Engineer: The target is a glutaredoxin domain-containing protein from Litoribrevibacter: MISSAGPIFAQNNQEIPDNHTQQQNKVFIFTQTYCPACIHAKQYMSEHKIEYVELDIETSPEALSAFERIKGRGVPLLIINKQMSYGFDPKFINAQLYQ

The starting binder is an antibody Fv: VH: DVQLQESGPSLVKPSQTLSLTCSVTGDSISDDYWSWIRKFPGNRLEYMGYVYDEDFPFYNPSLKSRISITRDTSKNQYYLDLNSVTTEDTATYYCANLSRDYWGQGTLVTVSA VL: DIVLTQSPATLSVTPGNSVSLSCRASQSVLLRLHWYQQKSHESPRLLIKYADTRLSGIPSRFSGSGSGTDFTLSINSVETEDFGMYFCQQAESLPFTFGGGTKLEIK

Predicted structure:
């Protein structure tokens, strides 16, 4: 989860890792509200019981700030295992989660 | 300035394939999602689907077996093919990028014997 | 599919008066409810996104409210250019769906 409300990313503070409870293959998806491909990706992940953290760049200033830091070019932008993919791409999702 | 323009036949016979082109000027269609919407007589609007890349489009299940949405980035165009049309497919067809509120002018397609 | 029911179907108003248009969803769409205006022989124009967020260039007399299943578009002091069709549209679930529309006409 990329969150600016909970853990602090600024300055010298690192979020204390909780290796026992931390998901190795967390799915982050940057979205905007009026995005059919975003909804398509979320529906796919929900139907396949894949948990994800939604980062809506239009409603969350923290999500927008994170999106700009990674130089996002558009949505949906998925991040899994520190790999990025644009658009709805179930091949990417499966490769990162089931291999 | 971004503009979308639908083109294609205004009259199609039943059982034929309705084929439309959306030409986009002022921006690239790459790395974005592009939709088709139609408006029936009586003001009912129907979302038909989108394309982002050709591998994983979405098609409205009501049209899934008859619809194809494709694109050609070198021409900056995307396309609608609707197979096996009937008179119930008579509508004004719009190409659109919904998140940016870009719409074509709409093109009326009449399906008639 | 999420069904959007708009009421009334037709709303007659004298310019200068205020109106409210209703949109009800068959299941929650959270805040992903949008309002379009469509004048005769024109393409739709997005007025309000996210239930209440007016797009740039849309007059402040337009406002949206609601969440979940019940939504309202309000037009304060209707002007002559406001007459036409108004559609709600949900973007919570694919396929996106539209309401049947409210025709705003001069009384």
């Amino acid at each position: 989860m990329i969150s600016s409300a909970g853990p602090i990313f600024a300055q010298n503070n690192q979020e204390i890792p909780d290796n026992h409870t931390q998901q190795q293959n967390k799915v982050f998806i940057f979205t905007q509200t009026y995005c059919p491909a975003c909804i398509h990706a979320k529906q796919y992940m929900s139907e396949h019981k894949i948990e994800y953290v939604e980062l809506d760049i239009e409603t969350s200033p923290e999500a927008l700030s994170a999106f700009e830091r990674i130089k996002g070019r558009g949505v949906p932008l998925l991040i899994i295992n520190k790999q990025m993919s644009y658009g709805f791409d179930p091949k990417f999702i499966n490769a990162q989660l089931y291999q | 300035d971004v503009q979308l323009q639908e083109s294609g036949p205004s009259l199609v016979k039943p059982s034929q394939t309705l084929s439309l082109t959306c030409s986009v000027t002022g921006d690239s269609i790459s790395d974005d999602y592009w939709s088709w919407i139609r408006k029936f007589p009586g003001n009912r609007l129907e979302y038909m689907g989108y394309v982002y890349d050709e591998d994983f489009p979405f098609y409205n299940p009501s049209l899934k077996s008859r619809i194809s949405i494709t694109r050609d980035t070198s021409k900056n165009q995307y396309y609608l093919d609707l197979n096996s049309v009937t008179t119930e497919d008579t509508a004004t067809y719009y190409c659109a990028n919904l998140s940016r509120d870009y719409w074509g002018q709409g093109t009326l397609v009449t399906v008639s014997a | 599919d999420i069904v959007l029911t708009q009421s009334p179907a037709t709303l007659s108003v004298t310019p200068g008066n205020s109106v409210s248009l209703s949109c009800r969803a068959s299941q929650s769409v959270l805040l992903r409810l949008h309002w379009y205006q469509q004048k005769s022989h024109e393409s739709p124009r997005l007025l309000i996104k996210y239930a209440d967020t007016r797009l740039s260039g849309i007059p402040s007399r337009f406002s949206g409210s609601g969440s979940g299943t019940d939504f309202t578009l309000s037009i304060n002091s209707v002007e002559t250019e406001d007459f036409g069709m108004y559609f709600c549209q949900q973007a919570e679930s694919l396929p996106f769906t539209f309401g049947g529309g409210t025709k705003l006409e001069i009384k």

How does it sit?

Analyst: All structures and binding effects here come from computation, not measurement. Numbering is sequential along each chain; binder residues are marked heavy or light, and the rest are the target's.

Target Y34, on a loop, nestles between the two chains, hydrogen bonding to light Y36 and light Q89. Heavy Y33, heavy Y50, light L94 and light F96 cover the adjoining helix, from P36 to H40. Salt bridges reach E54, D56, E58 and R73.

Engineer: Does light F96Y, in CDR-L3, reduce binding to the target?

Analyst: Yes, predicted binding falls sharply. The ring still meets P36 and I39 but loses Y34, and heavy Y33 loses Q32 and C35. The added hydroxyl may fit poorly in this largely nonpolar spot.

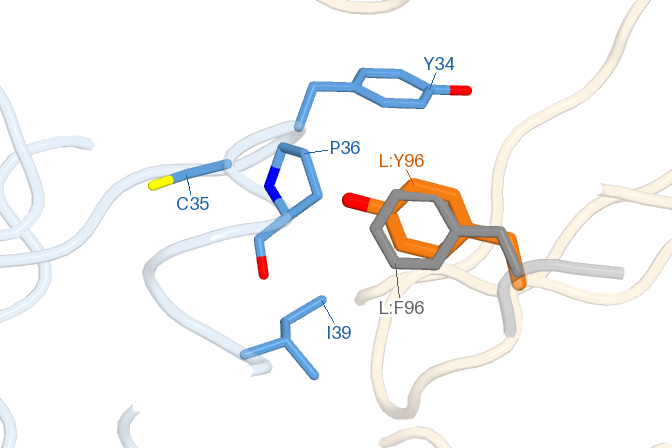
Light F96Y near target Y34, P36 and I39, with the old side chain gray, the new one orange and target residues blue. The close-ups each come from a single predicted structure, whose polar contacts are dashed; a bond that most other predictions lack is treated as absent in the text.

Engineer: Weaker or stronger: the binder with heavy Y52F, in CDR-H2?

Analyst: Weaker, as modelled. Either ring rests against Y86 and G87, so the contacts don't explain why removing the hydroxyl matters.

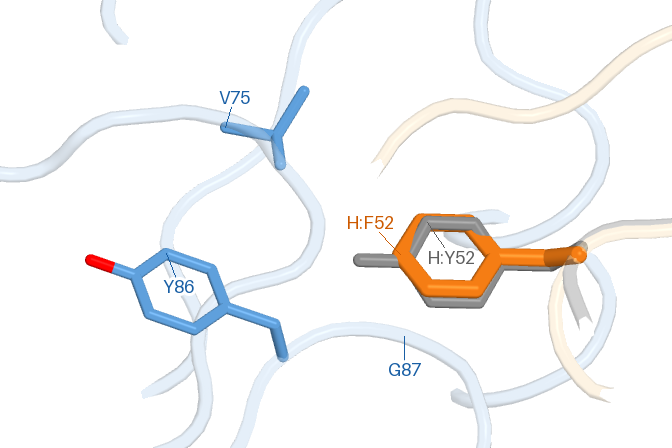
Heavy Y52F near target V75, Y86 and G87.

Engineer: Could heavy Y52W give the binder a tighter hold?

Analyst: No, a much looser hold is predicted. Tryptophan keeps Y86 and G87 and adds V75, but the backbone of light L94 loses its hydrogen bond to Q43. The larger ring may disturb the fit elsewhere.

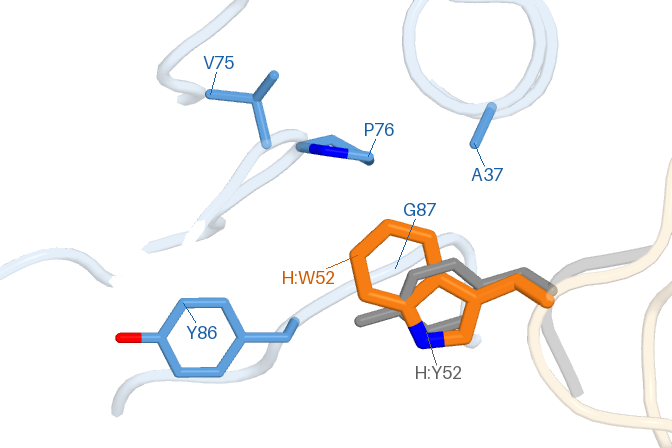
Heavy Y52W near target V75, P76, Y86 and G87.

Engineer: Rate light L94N, in CDR-L3: helps, hurts, or neutral?

Analyst: It hurts predicted binding. Leucine covers P36, I39 and H40. Asparagine hydrogen bonds to the P36 backbone but lets go of H40 and Q43, and heavy Y50 loses H40 too. This helix face seems to prefer nonpolar cover.

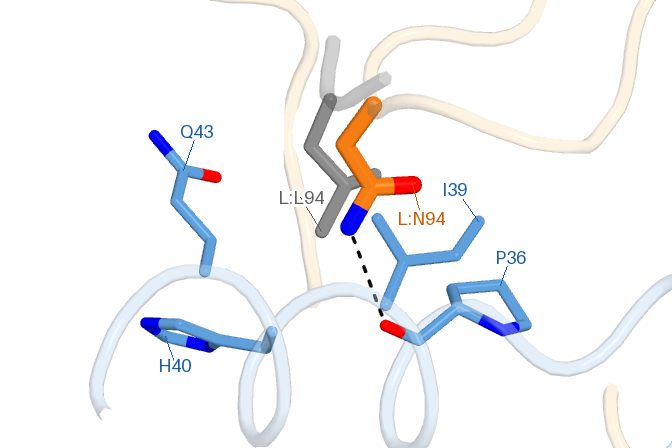
Light L94N near target P36, I39, H40 and Q43.

Engineer: Classify binding with heavy D55G plus light R32F as increased, decreased, or unchanged.

Analyst: Decreased, by prediction. In CDR-L1, phenylalanine gives up the arginine's salt bridges to E54 and D56 and finds no lasting partner. In CDR-H2, glycine trades a glancing contact with K91 for one with F88. The lost bridges are a plausible cause, but neither replacement is isolated.

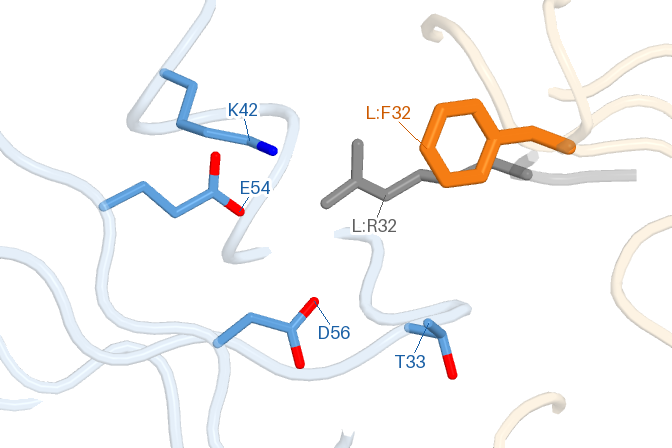
Light R32F near target T33, K42, E54 and D56.

Engineer: Does heavy D55E reduce binding?

Analyst: No, it increases predicted binding, and this mutant becomes the parent. Aspartate only grazes K91, whereas glutamate lies against it and forms a salt bridge. The extra methylene probably supplies the reach, apparently outweighing losses that include the bridge from light R32 to D56.

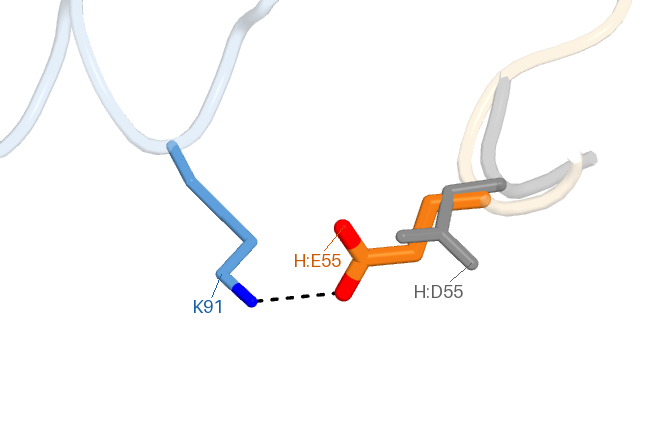
Heavy D55E near target K91.

Engineer: Weaker or stronger: heavy Y50R with heavy F58I, both in CDR-H2?

Analyst: Far weaker, as computed. In the parent both rings meet H40, and heavy Y50 also hydrogen bonds to it and covers P36 and A37. The mutant cannot be placed reliably, so blaming the lost aromatic cover is only an inference.

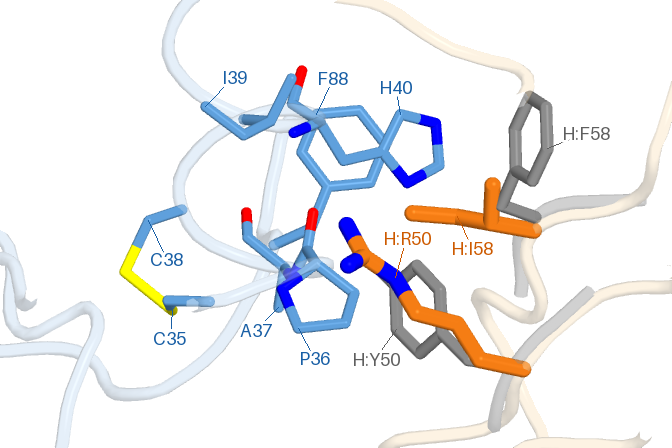
Heavy Y50R and heavy F58I, laid onto the parent's pose, near target P36, A37 and H40.

Engineer: Could heavy D31Y with light E92V tighten the hold?

Analyst: No, the modelled hold is looser. In CDR-H1, tyrosine exchanges the salt bridge to R73 for a hydrogen bond and packing against R73 and Y86. In CDR-L3, valine only brushes the target, as glutamate does. Light R32 also loses its bridge to E54, so reduced charge pairing may be the cost.

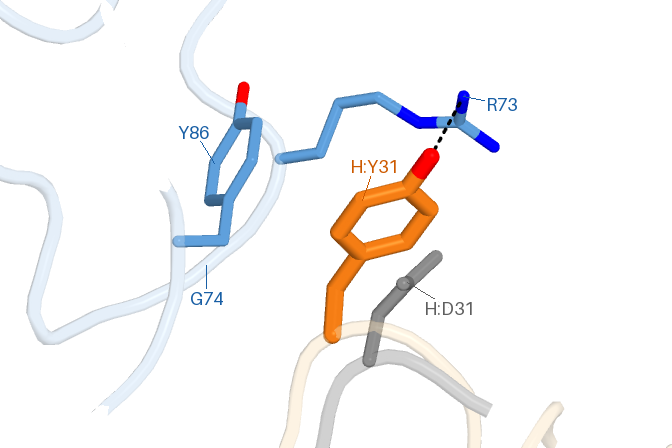
Heavy D31Y near target R73, G74 and Y86.

Engineer: Rate light F96Y now that the parent carries heavy D55E: helps, hurts, or neutral?

Analyst: It hurts predicted binding badly. This time both rings touch just P36 and I39, so losing Y34 cannot be the general explanation. In both backgrounds heavy D31 loses R73 and heavy Y33 loses C35, suggesting that the hydroxyl unsettles the heavy chain's fit.

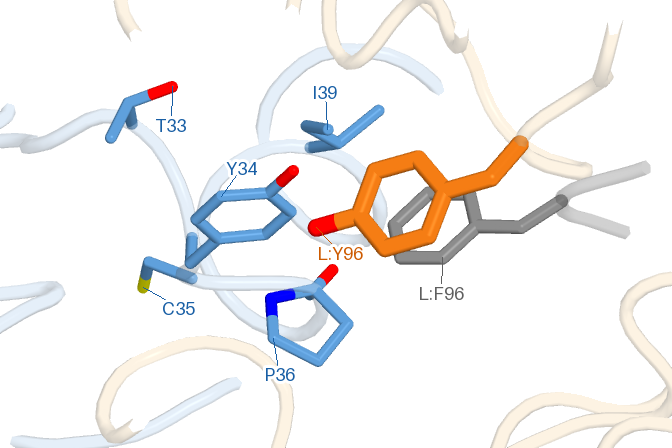
Light F96Y near target Y34, C35, P36 and I39.

Engineer: Classify binding with heavy F56D, in CDR-H2: increased, decreased, or unchanged?

Analyst: Greatly decreased, by prediction. Phenylalanine lies against F88, P90 and K91, while aspartate holds nothing steadily, and nearby heavy Y52 loses Y86 and G87. A short, charged side chain seems a poor substitute on that mostly nonpolar patch.

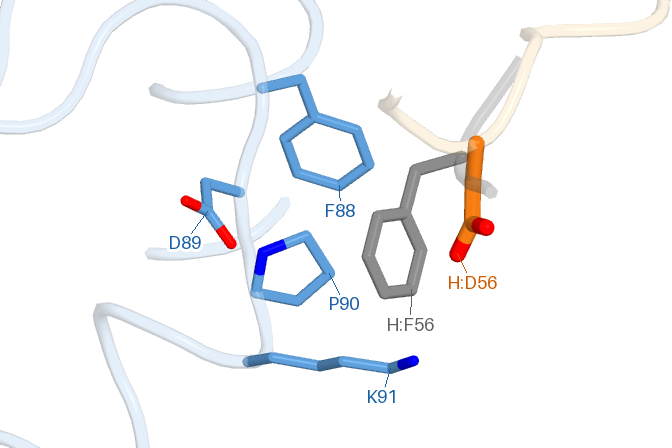
Heavy F56D near target F88, D89, P90 and K91.

Engineer: Does heavy Y33L with light A91E reduce binding?

Analyst: Yes, computed binding drops. In the parent, the CDR-H1 tyrosine covers C35, P36 and A37, and the CDR-L3 alanine sits against Y34. The mutant docks differently, with leucine on K26 and glutamate skimming target E51 and Y52. A larger, charged group beside Y34 could displace the binder, as could losing the ring.

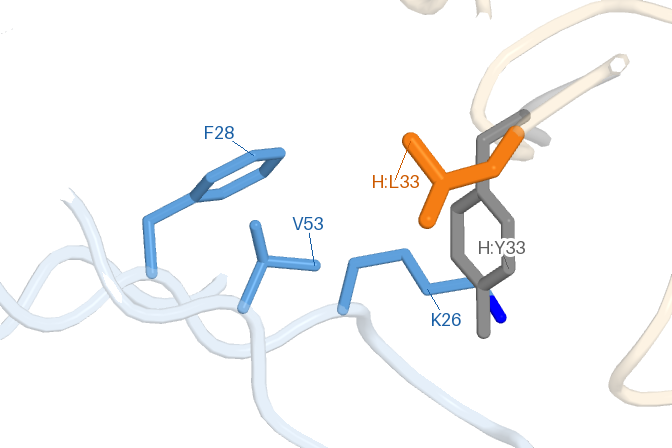
Heavy Y33L near target K26, F28 and V53, with the parent laid onto the new pose.

Engineer: Weaker or stronger: heavy L98F, in CDR-H3, with light F96N?

Analyst: Much weaker in the prediction. The new phenylalanine meets Y34 as leucine does, but asparagine makes only faint contact where the light chain's ring presses on P36 and I39. That fits a need for nonpolar packing there, though either replacement could contribute.

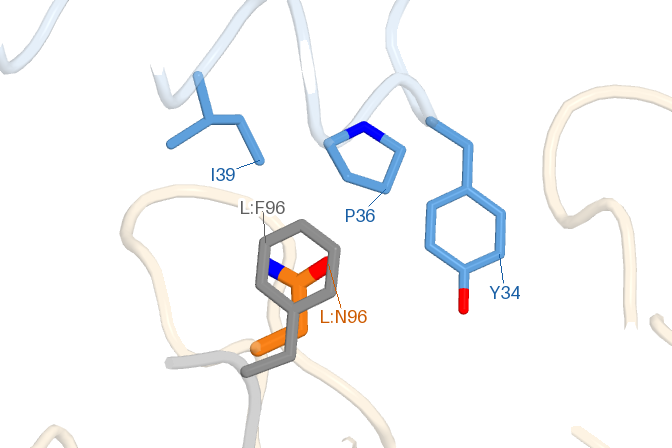
Light F96N near target Y34, P36 and I39.

Engineer: Could heavy Y50T with heavy F58L give a tighter hold?

Analyst: No, the expected hold is far looser. Threonine keeps P36 but loses A37 and H40, including the hydrogen bond. Leucine touches P36 and H40, yet heavy chain contacts with R73, Y86 and G87 disappear. The smaller pair apparently cannot stand in for the two rings.

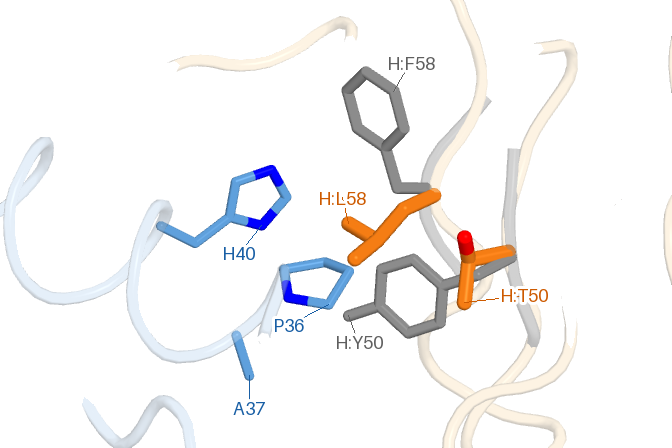
Heavy Y50T and heavy F58L near target P36, A37 and H40, with the parent laid onto the new pose.

Engineer: Rate heavy D31E with heavy Y50I: helps, hurts, or neutral?

Analyst: It hurts severely, as modelled. No dependable pose emerges, so the new contacts are unknown. Glutamate keeps the charge that pairs with R73, whereas isoleucine cannot make tyrosine's hydrogen bond to H40. Suspicion falls on losing heavy Y50, though always alongside another replacement.

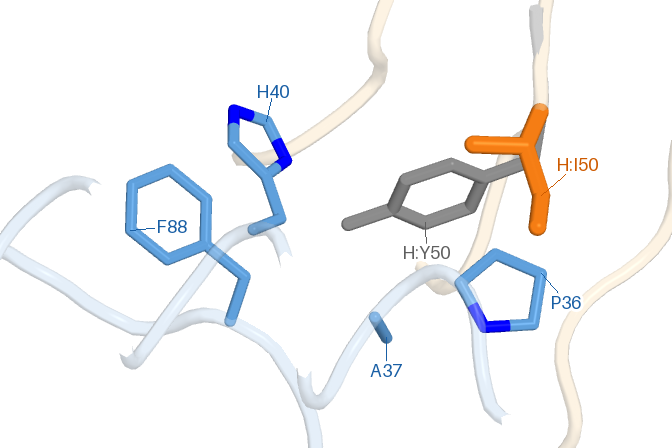
Heavy Y50I, laid onto the parent's pose, near target P36, A37, H40 and F88.

Engineer: Classify binding with heavy L98M: increased, decreased, or unchanged?

Analyst: Sharply decreased, as computed. Both side chains touch Y34, and other contacts go both ways: the light chain gains bonds to target D56, while heavy D31 loses R73 and heavy Y52 loses Y86. Leucine's branched shape may matter, but the contacts give no clear reason.

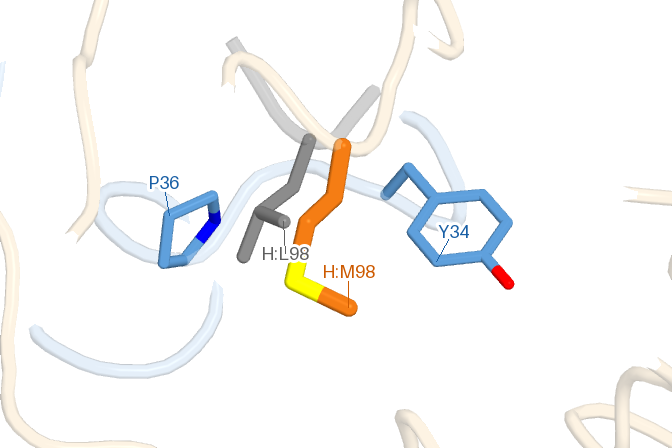
Heavy L98M near target Y34 and P36.

Engineer: Does heavy D31A with heavy Y52N reduce binding?

Analyst: No, predicted binding holds about level, and the parent stays. Alanine drops the R73 bridge and asparagine leaves Y86 and G87, while heavy Y33 gains P76 and a hydrogen bond to the V75 backbone, perhaps compensating. Those lost contacts therefore look dispensable here, and may not explain the earlier declines.

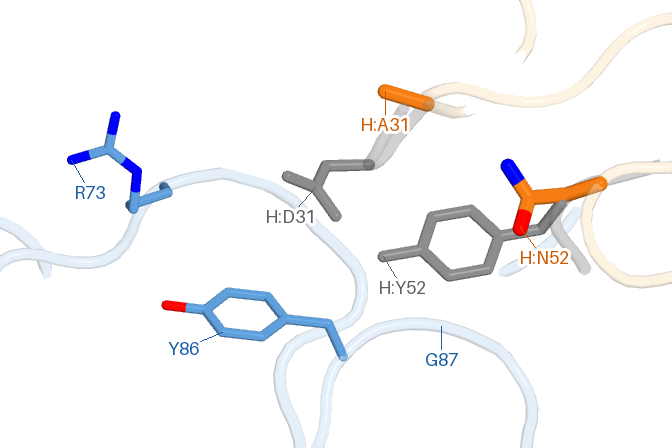
Heavy Y52N and heavy D31A near target R73, Y86 and G87.

Engineer: Weaker or stronger: heavy F58G with heavy S99G?

Analyst: Stronger, by prediction, and this mutant becomes the parent. The CDR-H2 glycine gives up the ring's contact with H40, and the CDR-H3 glycine only grazes Y34, like the serine. The pose shifts: heavy Y33 hydrogen bonds to the A37 backbone, light R32 gains T31 and T33, and the R73 bridge goes. Less bulk or more flexibility may let the binder resettle, but neither replacement can take the credit alone.

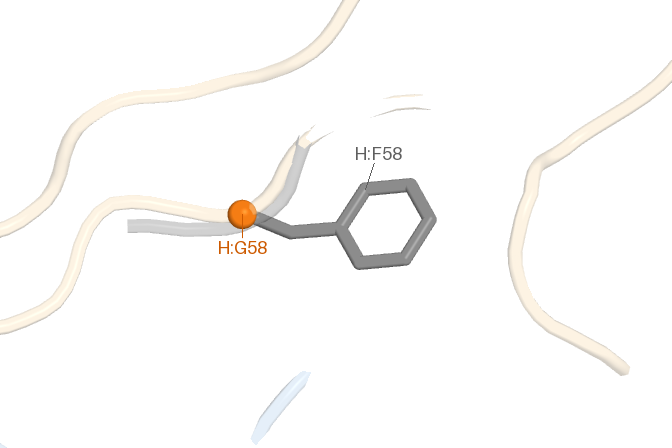
Heavy F58G, with the parent laid onto the new pose and no target residue near enough to draw.

Engineer: Could heavy R100K, in CDR-H3, tighten the hold?

Analyst: No, the predicted hold stays similar, and the parent keeps arginine. The charge is conserved and neither side chain has a lasting target contact, which probably explains it.

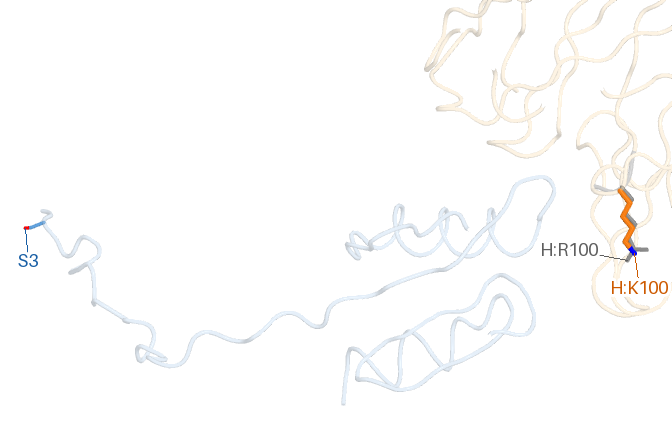
Heavy R100K with target S3.

Engineer: Which design is best overall?

Analyst: The one carrying heavy D55E, heavy F58G and heavy S99G: VH: DVQLQESGPSLVKPSQTLSLTCSVTGDSISDDYWSWIRKFPGNRLEYMGYVYDEEFPGYNPSLKSRISITRDTSKNQYYLDLNSVTTEDTATYYCANLGRDYWGQGTLVTVSA VL: DIVLTQSPATLSVTPGNSVSLSCRASQSVLLRLHWYQQKSHESPRLLIKYADTRLSGIPSRFSGSGSGTDFTLSINSVETEDFGMYFCQQAESLPFTFGGGTKLEIK

It is predicted to bind far better than the start, and its interface is modelled with confidence.

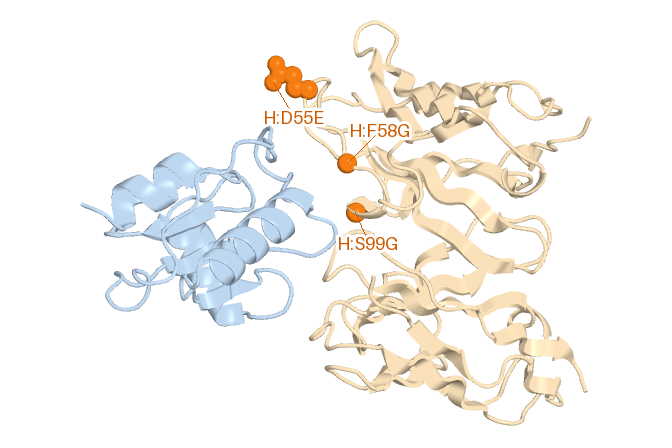
The whole final complex, with the target pale blue, the binder pale orange, and heavy D55E, heavy F58G and heavy S99G as orange spheres.

Engineer: What does this target want from a binder?

Analyst: The predictions favor enclosing Y34 with nonpolar side chains at heavy L98, light A91 and light F96, and hydrogen bonding to it through light Y36 and light Q89. On the helix, they favor rings at heavy Y33 and heavy Y50 against P36, with light L94 spanning P36, I39 and H40. Complementary charges surround this core in the final model: light R32 with E54 and D56, light K49 with E58, and light E92 with K42. Light H34 and light Y50 add hydrogen bonds to T33. Many of these preferences rest on contacts or paired replacements alone.

Glutamate at heavy 55 and phenylalanine at heavy 56 are favored before the pose shifts, although neither features among the final contacts. Glycines at heavy 58 and heavy 99 are favored as a pair.

The predictions argue against added polarity at light 94 and light 96, and against the pairs that remove heavy Y50, heavy Y33 or light R32. Even conservative replacements such as heavy L98M, heavy Y52F and heavy Y52W lower expected binding while keeping their local contacts.